Client: My target is thiosulfate sulfurtransferase from Enterobacterales: MVRKALLAASLLFSSLSVLAAEHWIDVRVPEQYQEAHVQGAVNIPLKQLEQRIGEVTQNKDDTLHLYCNSGNQSGKAEKLLQQMGYQHAVNEGGLKDVEKTQTLVRQ

My starting binder is a nanobody: QLQLVESGGGLVQAGGSLRLSCTASGSTNLMGWFRQGPGKEREFVAYIFWDDGSTYYADSVKGRFTISRDNAKNTLYLQMNSLKSEDTAVYYCAALVKVSGLWGRVWGKGTRVTVSS

Predicted complex (target, then binder):
């Protein structure tokens, strides 16, 4: 019983190693990020996104939550990352929208 | 069923120019160019966003390459100037479309560019 349960737990743990993670990405300029941002979000300005997204994740199955001030730049970020193969890149809109469900860090 | 057909590749000497074309069979949300050099992964070159026409370029091609489109001919262009040997690659036209709420990527078959020194 115990030996079989340990083997099953081991196999489940191995399967979990391929599960997608979730990331929050602020595509605004650094000054705006420092004033207020989603807790745990990484700042990658839109113009740098293609070259720097690998710093966040190389797993194309991960979920990427993108936001900016109004949702316009993060809509472009969504399209860019989708073109790169990040199929779970999602435009979350502006800071006022994400503030409704996410904790902000303020300076 | 969106189809993309590239043309305009060839052999060109360093410092020269070449113009690539890509004809699309239908509507898109984002179009662009990627390239894959010998022994390298496919890399971004340039995008044009369909809604407002804004463009983005990889740092390695800024000031040398220009992406543009002709809406009447449903054709995307890449004007490549001041070519370098490092620009040698197969160039792929790419398009992003949204079908039934899902994003899909479409690729052309590619056109080869060789820059001789």
């Amino acid at each position: 019983m115990v030996r079989k349960a340990l083997l099953a737990a081991s196999l489940l743990f191995s399967s979990l190693s391929v599960l997608a993670a979730e990331h929050w990405i602020d595509v605004r300029v650094p000054e705006q990020y420092q004033e207020a941002h989603v807790q745990g979000a990484v700042n990658i300005p839109l113009k740098q996104l293609e070259q720097r997204i690998g710093e966040v994740t190389q797993n194309k199955d991960d979920t990427l939550h993108l936001y900016c001030n109004s949702g316009n730049q993060s809509g472009k970020a969504e399209k860019l990352l989708q073109q790169m193969g990040y199929q779970h890149a999602v435009n979350e809109g502006g800071l006022k929208d994400v503030e409704k469900t996410q904790t902000l860090v303020r300076q | 069923q969106l189809q993309l057909v590239e043309s305009g590749g060839g052999l060109v000497q360093a410092g020269g120019s070449l113009r690539l074309s890509c004809t699309a069979s239908g509507s898109t949300n984002l179009m662009g160019w990627f390239r894959q050099g010998p022994g390298k992964e496919r890399e971004f070159v340039a995008y044009i966003f369909w809604d407002d026409g804004s463009t983005y370029y990889a740092d390695s091609v800024k000031g040398r390459f220009t992406i543009s489109r002709d809406n009447a001919k449903n054709t995307l262009y890449l004007q490549m100037n001041s070519l370098k040997s490092e620009d040698t690659a197969v160039y792929y036209c790419a398009a992003l479309v949204k079908v039934s709420g899902l994003w899909g990527r479409v690729w052309g078959k590619g056109t080869r560019v060789t820059v001789s020194s």

Where do they meet?

Consultant: On a mostly helical target surface around Leu46, Lys47, Lys76, Lys79, Leu80 and Gln83. Numbering is sequential along each chain, with no antibody scheme. All structures and outcomes here are computed, with no experimental check.

Client: I'm tempted to drop the binder edit leucine 30 to phenylalanine. Would I miss a better binder?

Consultant: No, drop it; predicted binding declines. Leu30 rests against target Lys79 and Gln83. With phenylalanine the binder has no reliable placement, perhaps because the ring is too bulky.

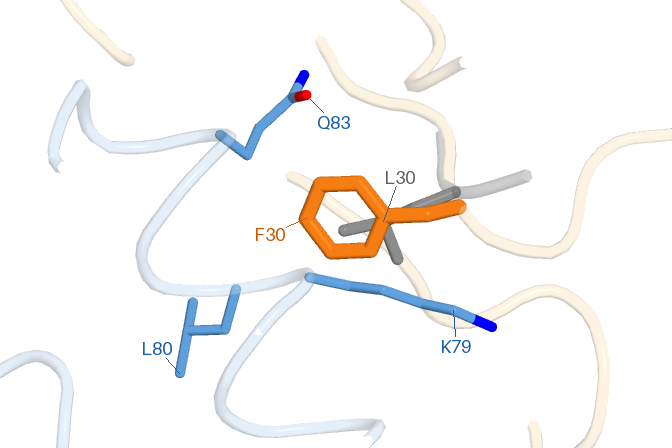
Leucine 30 (gray) to phenylalanine (orange), with target Lys79, Leu80 and Gln83 (blue). Dashes in these pictures mark polar contacts in a single prediction; some don't hold up in repeat predictions, and the text doesn't count them.

Client: Will tyrosine 47 to glutamine, with aspartate 52 to glutamate, engage the target more strongly?

Consultant: No, less strongly, by prediction. Tyr47 covers target Leu80 and Gln83, while Asp52 forms a salt bridge with target Lys76. The new pose is uncertain, and either edit could be responsible.

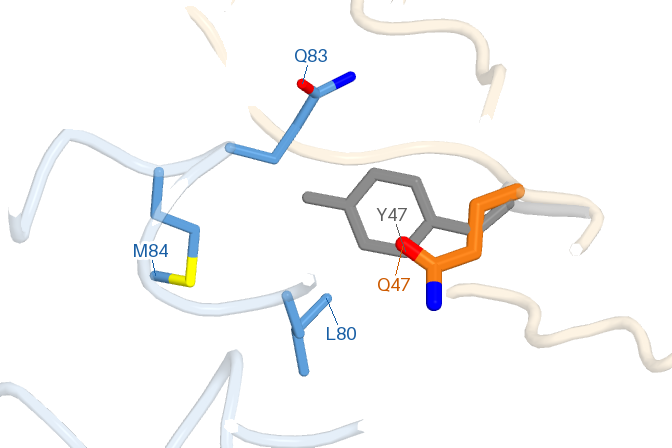
Tyrosine 47 to glutamine, overlaid on the earlier pose, with target Leu80, Gln83 and Met84.

Client: Can phenylalanine 49 to glutamine, with alanine 94 to leucine, be regarded as beneficial?

Consultant: No, the pair is predicted to be detrimental. Phe49 lies against target Lys76 and Lys79, and Ala94 grazes target Gln83. No dependable pose emerges; lost ring packing or added bulk might explain it.

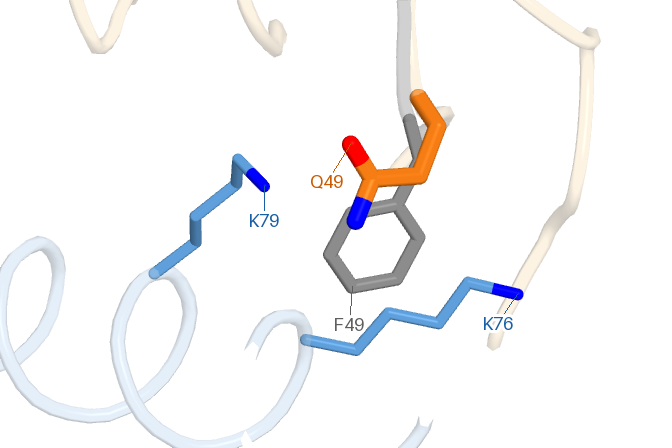
Phenylalanine 49 to glutamine, overlaid on the earlier pose, with target Lys76 and Lys79.

Client: I only have budget for improvements. Does asparagine 29 to aspartate qualify?

Consultant: It doesn't; computed binding goes down. Asn29 only brushes target Lys79. An acid beside lysine looks sensible, yet the pose becomes uncertain, and the contacts don't explain why.

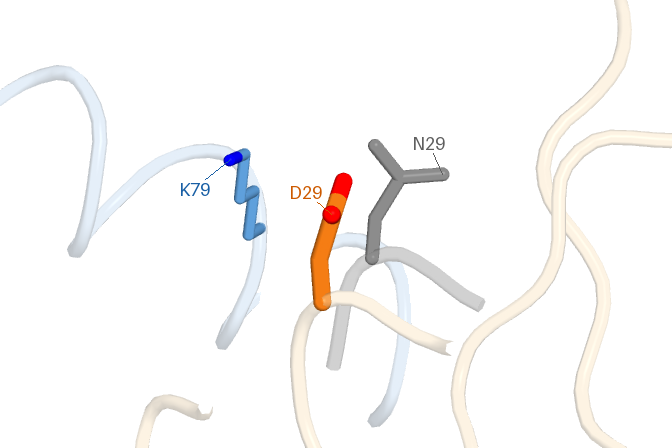
Asparagine 29 to aspartate, with target Lys79.

Client: Would dropping leucine 96 to isoleucine mean missing a better binder?

Consultant: No, modelled binding declines. Leu96 nestles against target Lys79, Gln82 and Gln83. Isoleucine is similarly hydrophobic but branches nearer the backbone, and the unsettled pose suggests that shape matters here.

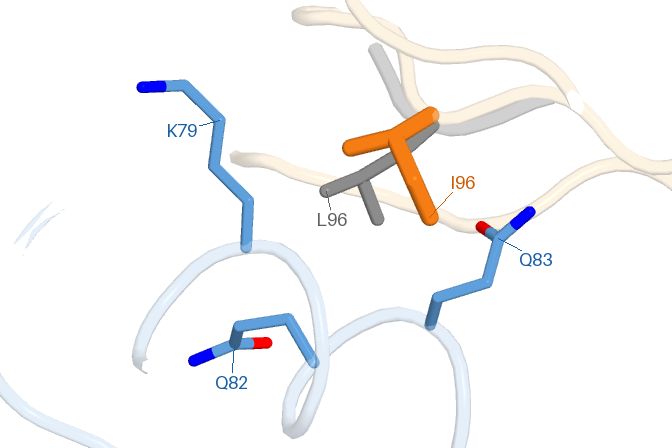
Leucine 96 to isoleucine, overlaid on the earlier pose, with target Lys79, Gln82 and Gln83.

Client: Will serine 54 to aspartate, with arginine 105 to phenylalanine, strengthen engagement?

Consultant: No, it is expected to weaken. Ser54 hydrogen-bonds to target Lys76. Arg105 touches target Gln83 and Gly85 and donates a hydrogen bond to that glutamine's backbone, which a phenyl ring cannot. Without a trustworthy pose, I can't separate the edits.

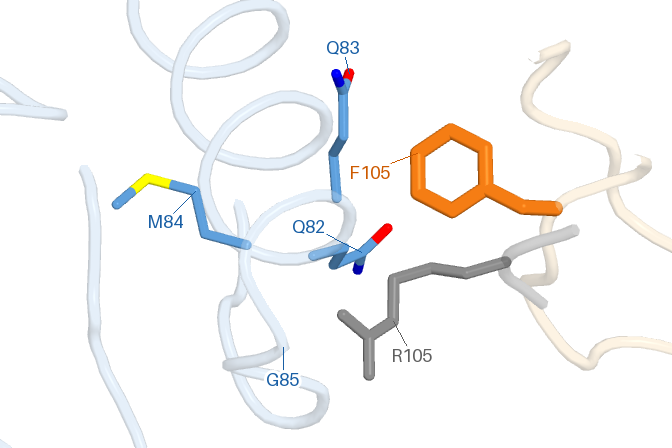
Arginine 105 to phenylalanine, with target Gln82 through Gly85.

Client: Is tryptophan 103 to alanine, with arginine 105 to asparagine, beneficial?

Consultant: No, the prediction is detrimental. Trp103 leans on target Lys79 and Gln82, and Arg105 reaches target Gln83. Shortening both probably removes useful contact, though the variant cannot be placed reliably.

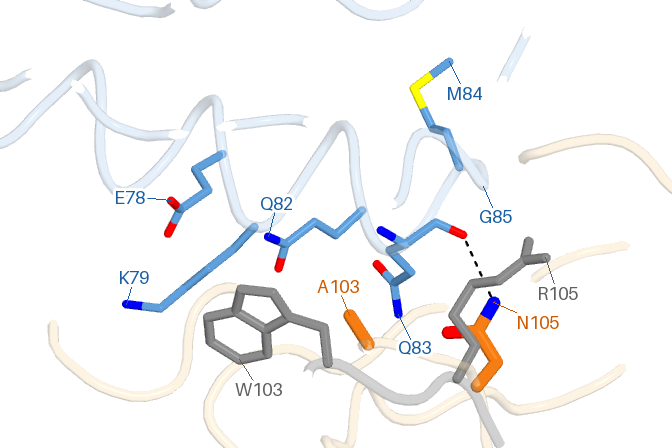
Tryptophan 103 to alanine and arginine 105 to asparagine, with target Lys79, Gln82, Gln83 and Gly85.

Client: Does asparagine 29 to aspartate, with tyrosine 47 to methionine, qualify for my budget?

Consultant: It qualifies; predicted binding goes up greatly. Asp29 now packs against target Lys79, Met47 keeps tyrosine's contacts with target Leu80 and Gln83, and binder Tyr56 also reaches Leu80. Aspartate alone hurts, so methionine makes the difference in its presence, perhaps by fitting the hydrophobic patch more flexibly. Both edits enter the template, the design that further edits build on.

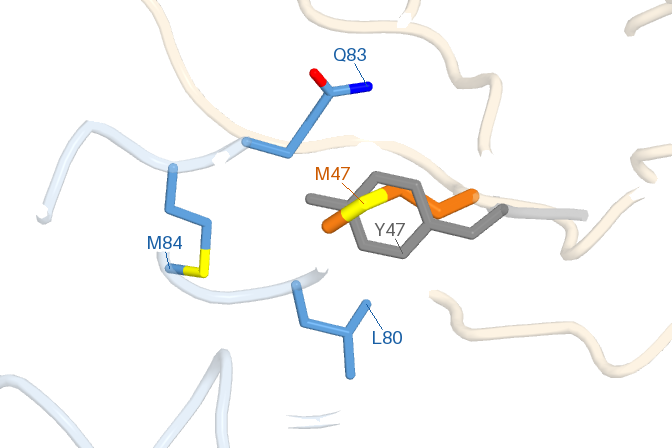
Tyrosine 47 to methionine, with target Leu80, Gln83 and Met84.

Client: On this template, would I miss anything by dropping leucine 30 to phenylalanine?

Consultant: No, drop it; computed binding declines sharply. Leucine's packing against target Lys79 and Gln83 again gives way to an uncertain pose. The ring seems a poor fit in both backgrounds.

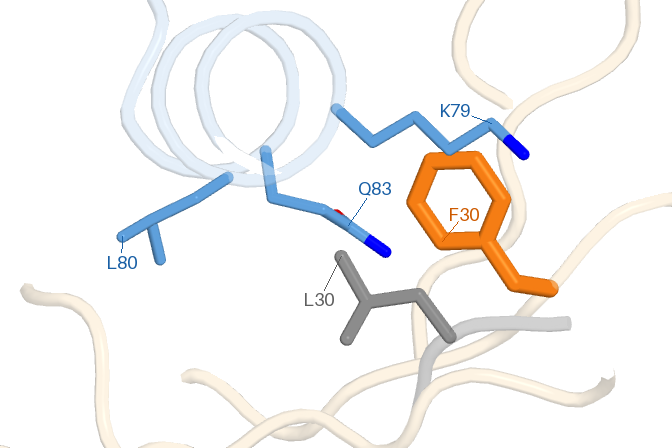
Leucine 30 to phenylalanine, with target Lys79, Leu80 and Gln83.

Client: Will glycine 32 to histidine let the binder engage more strongly?

Consultant: No, far less strongly, as modelled. Gly32 lies just within reach of target Gln83. Histidine yields no convincing pose, possibly because there is no room for its ring.

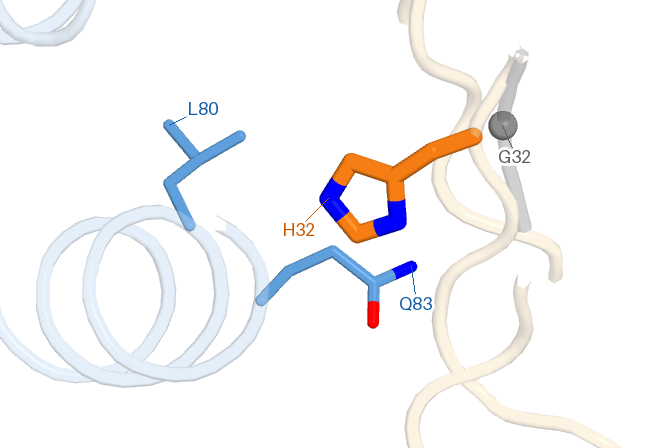
Glycine 32 to histidine, overlaid on the earlier pose, with target Leu80 and Gln83.

Client: Can tyrosine 56 to phenylalanine be regarded as beneficial?

Consultant: Yes, it is predicted to be beneficial, and it joins the template. The ring keeps target Lys47 and Leu80 and adds Leu46, so losing the hydroxyl may suit these leucines. Target Lys76 also trades its hydrogen bond with binder Ser54 for a salt bridge with binder Asp51.

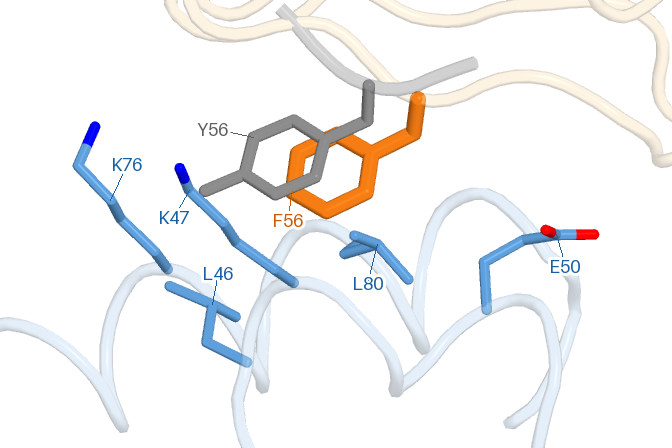
Tyrosine 56 to phenylalanine, with target Leu46, Lys47 and Leu80.

Client: Does phenylalanine 49 to arginine, with aspartate 52 to glycine, earn a place in the budget?

Consultant: It doesn't; expected binding falls steeply. The template's Phe49 packs against target Lys76 and Lys79, and its Asp52 pairs with that same Lys76. Adding positive charge and removing negative charge beside lysines plausibly causes repulsion, but the pose is unreliable and neither edit is isolated.

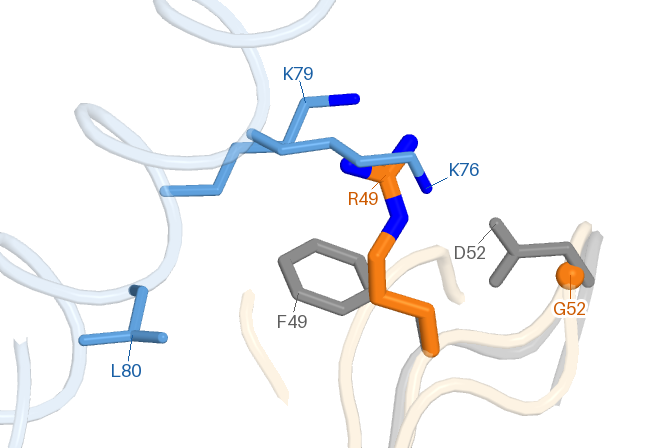
Phenylalanine 49 to arginine and aspartate 52 to glycine, overlaid on the earlier pose, with target Lys76, Lys79 and Leu80.

Client: Suppose I drop valine 99 to arginine, paired with arginine 105 to tryptophan. Would I miss a better binder?

Consultant: No, predicted binding declines heavily. Val99 has no steady target contact, whereas Arg105 packs against target Gln83 and bonds to its backbone. Losing that grip may matter, but the placement is doubtful and Arg99 could contribute.

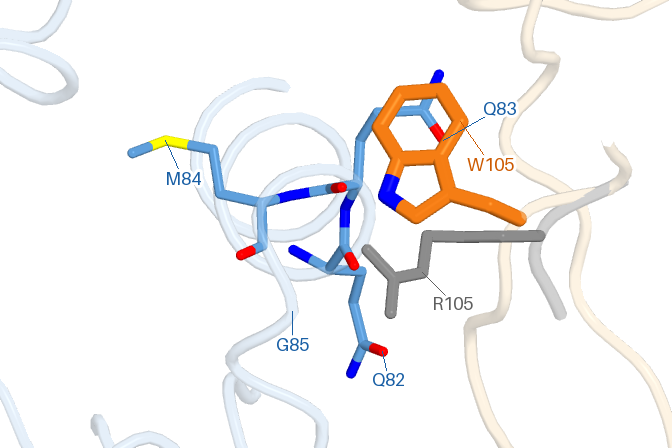
Arginine 105 to tryptophan, overlaid on the earlier pose, with target Gln82 through Gly85.

Client: Will serine 54 to aspartate alone make the binder engage more strongly?

Consultant: Yes, more strongly, by prediction, so the template takes it. Ser54 only skims target Lys76, while Asp54 forms salt bridges with both target Lys47 and Lys76. Binder Asp51 loses its bridge, but binder Leu30 and Phe49 gain contact with target Leu80. The earlier round with this edit may have suffered from Phe105, although the template also differs.

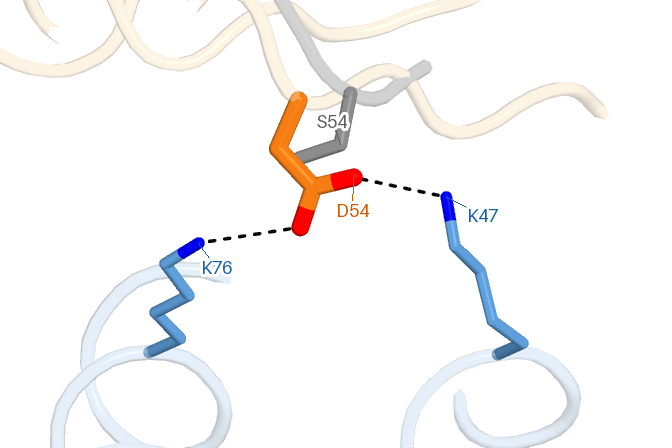
Serine 54 to aspartate, with target Lys47 and Lys76.

Client: Can aspartate 52 to tryptophan count as beneficial?

Consultant: No, it is modelled as highly detrimental. Tryptophan packs against target Leu46 and Lys76 but gives up the salt bridge. Binder Asp54 also loses target Lys76, binder Thr55 its backbone hydrogen bond to target Lys47, and binder Leu30 its contact with target Leu80. Added packing apparently cannot replace that polar network.

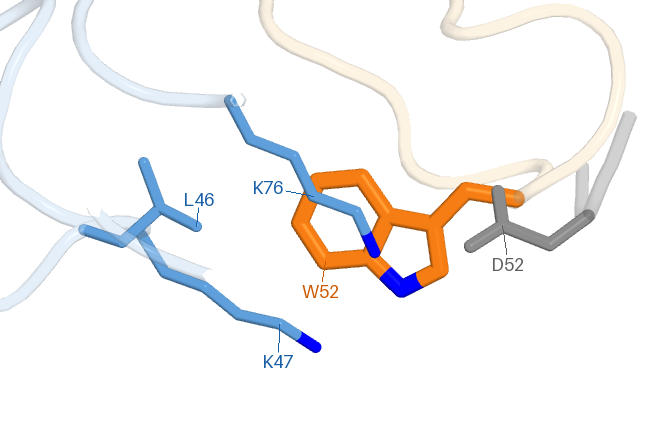
Aspartate 52 to tryptophan, with target Leu46, Lys47 and Lys76.

Client: Does alanine 94 to glutamine qualify for the budget?

Consultant: It doesn't; computed binding goes far down. Alanine hardly reaches target Gln83, while glutamine packs against it and hydrogen-bonds to its side chain and backbone. However, binder Leu30 and Phe49 both lose target Leu80. The new bonds may not repay burying a polar group and disturbing that packing.

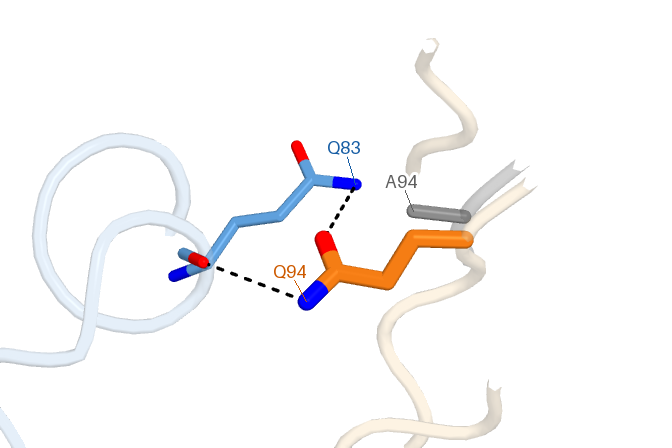
Alanine 94 to glutamine, with target Gln83.

Client: Which design comes out best?

Consultant: The template carrying Asp29, Met47, Asp54 and Phe56, with a confidently modelled interface and far better predicted binding than the start: QLQLVESGGGLVQAGGSLRLSCTASGSTDLMGWFRQGPGKEREFVAMIFWDDGDTFYADSVKGRFTISRDNAKNTLYLQMNSLKSEDTAVYYCAALVKVSGLWGRVWGKGTRVTVSS

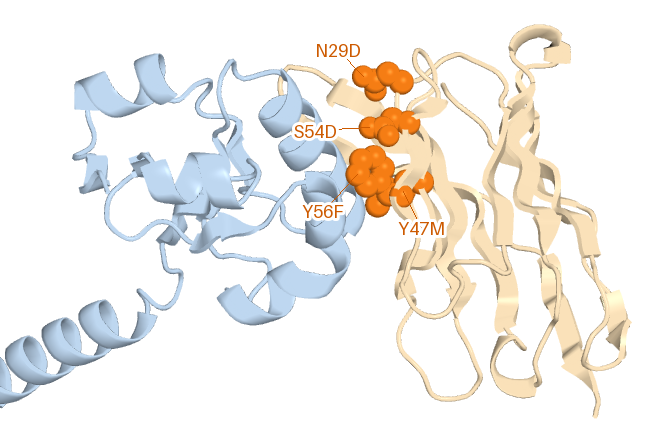
The final complex, with the target pale blue, the binder pale orange and side chains that differ from the start as orange spheres.

Client: What does this target want from a binder?

Consultant: The predictions favor acids facing its lysines: binder Asp52 and Asp54 at target Lys76, with Asp54 also reaching target Lys47. Binder Asp29 bridges to target Lys79, though it is favored only alongside Met47.

They also favor fitted hydrophobic side chains: binder Leu30, Met47, Phe49 and Phe56 around target Leu80, and binder Leu96 and Trp103 against target Lys79 and Gln82. Binder Arg105 seems worth keeping beside target Gln83, though its replacements all come paired with other edits.

They disfavor extra bulk at binder positions 30, 32 and 94, altered branching at 96, and giving up the acid at 52, even in exchange for new contacts.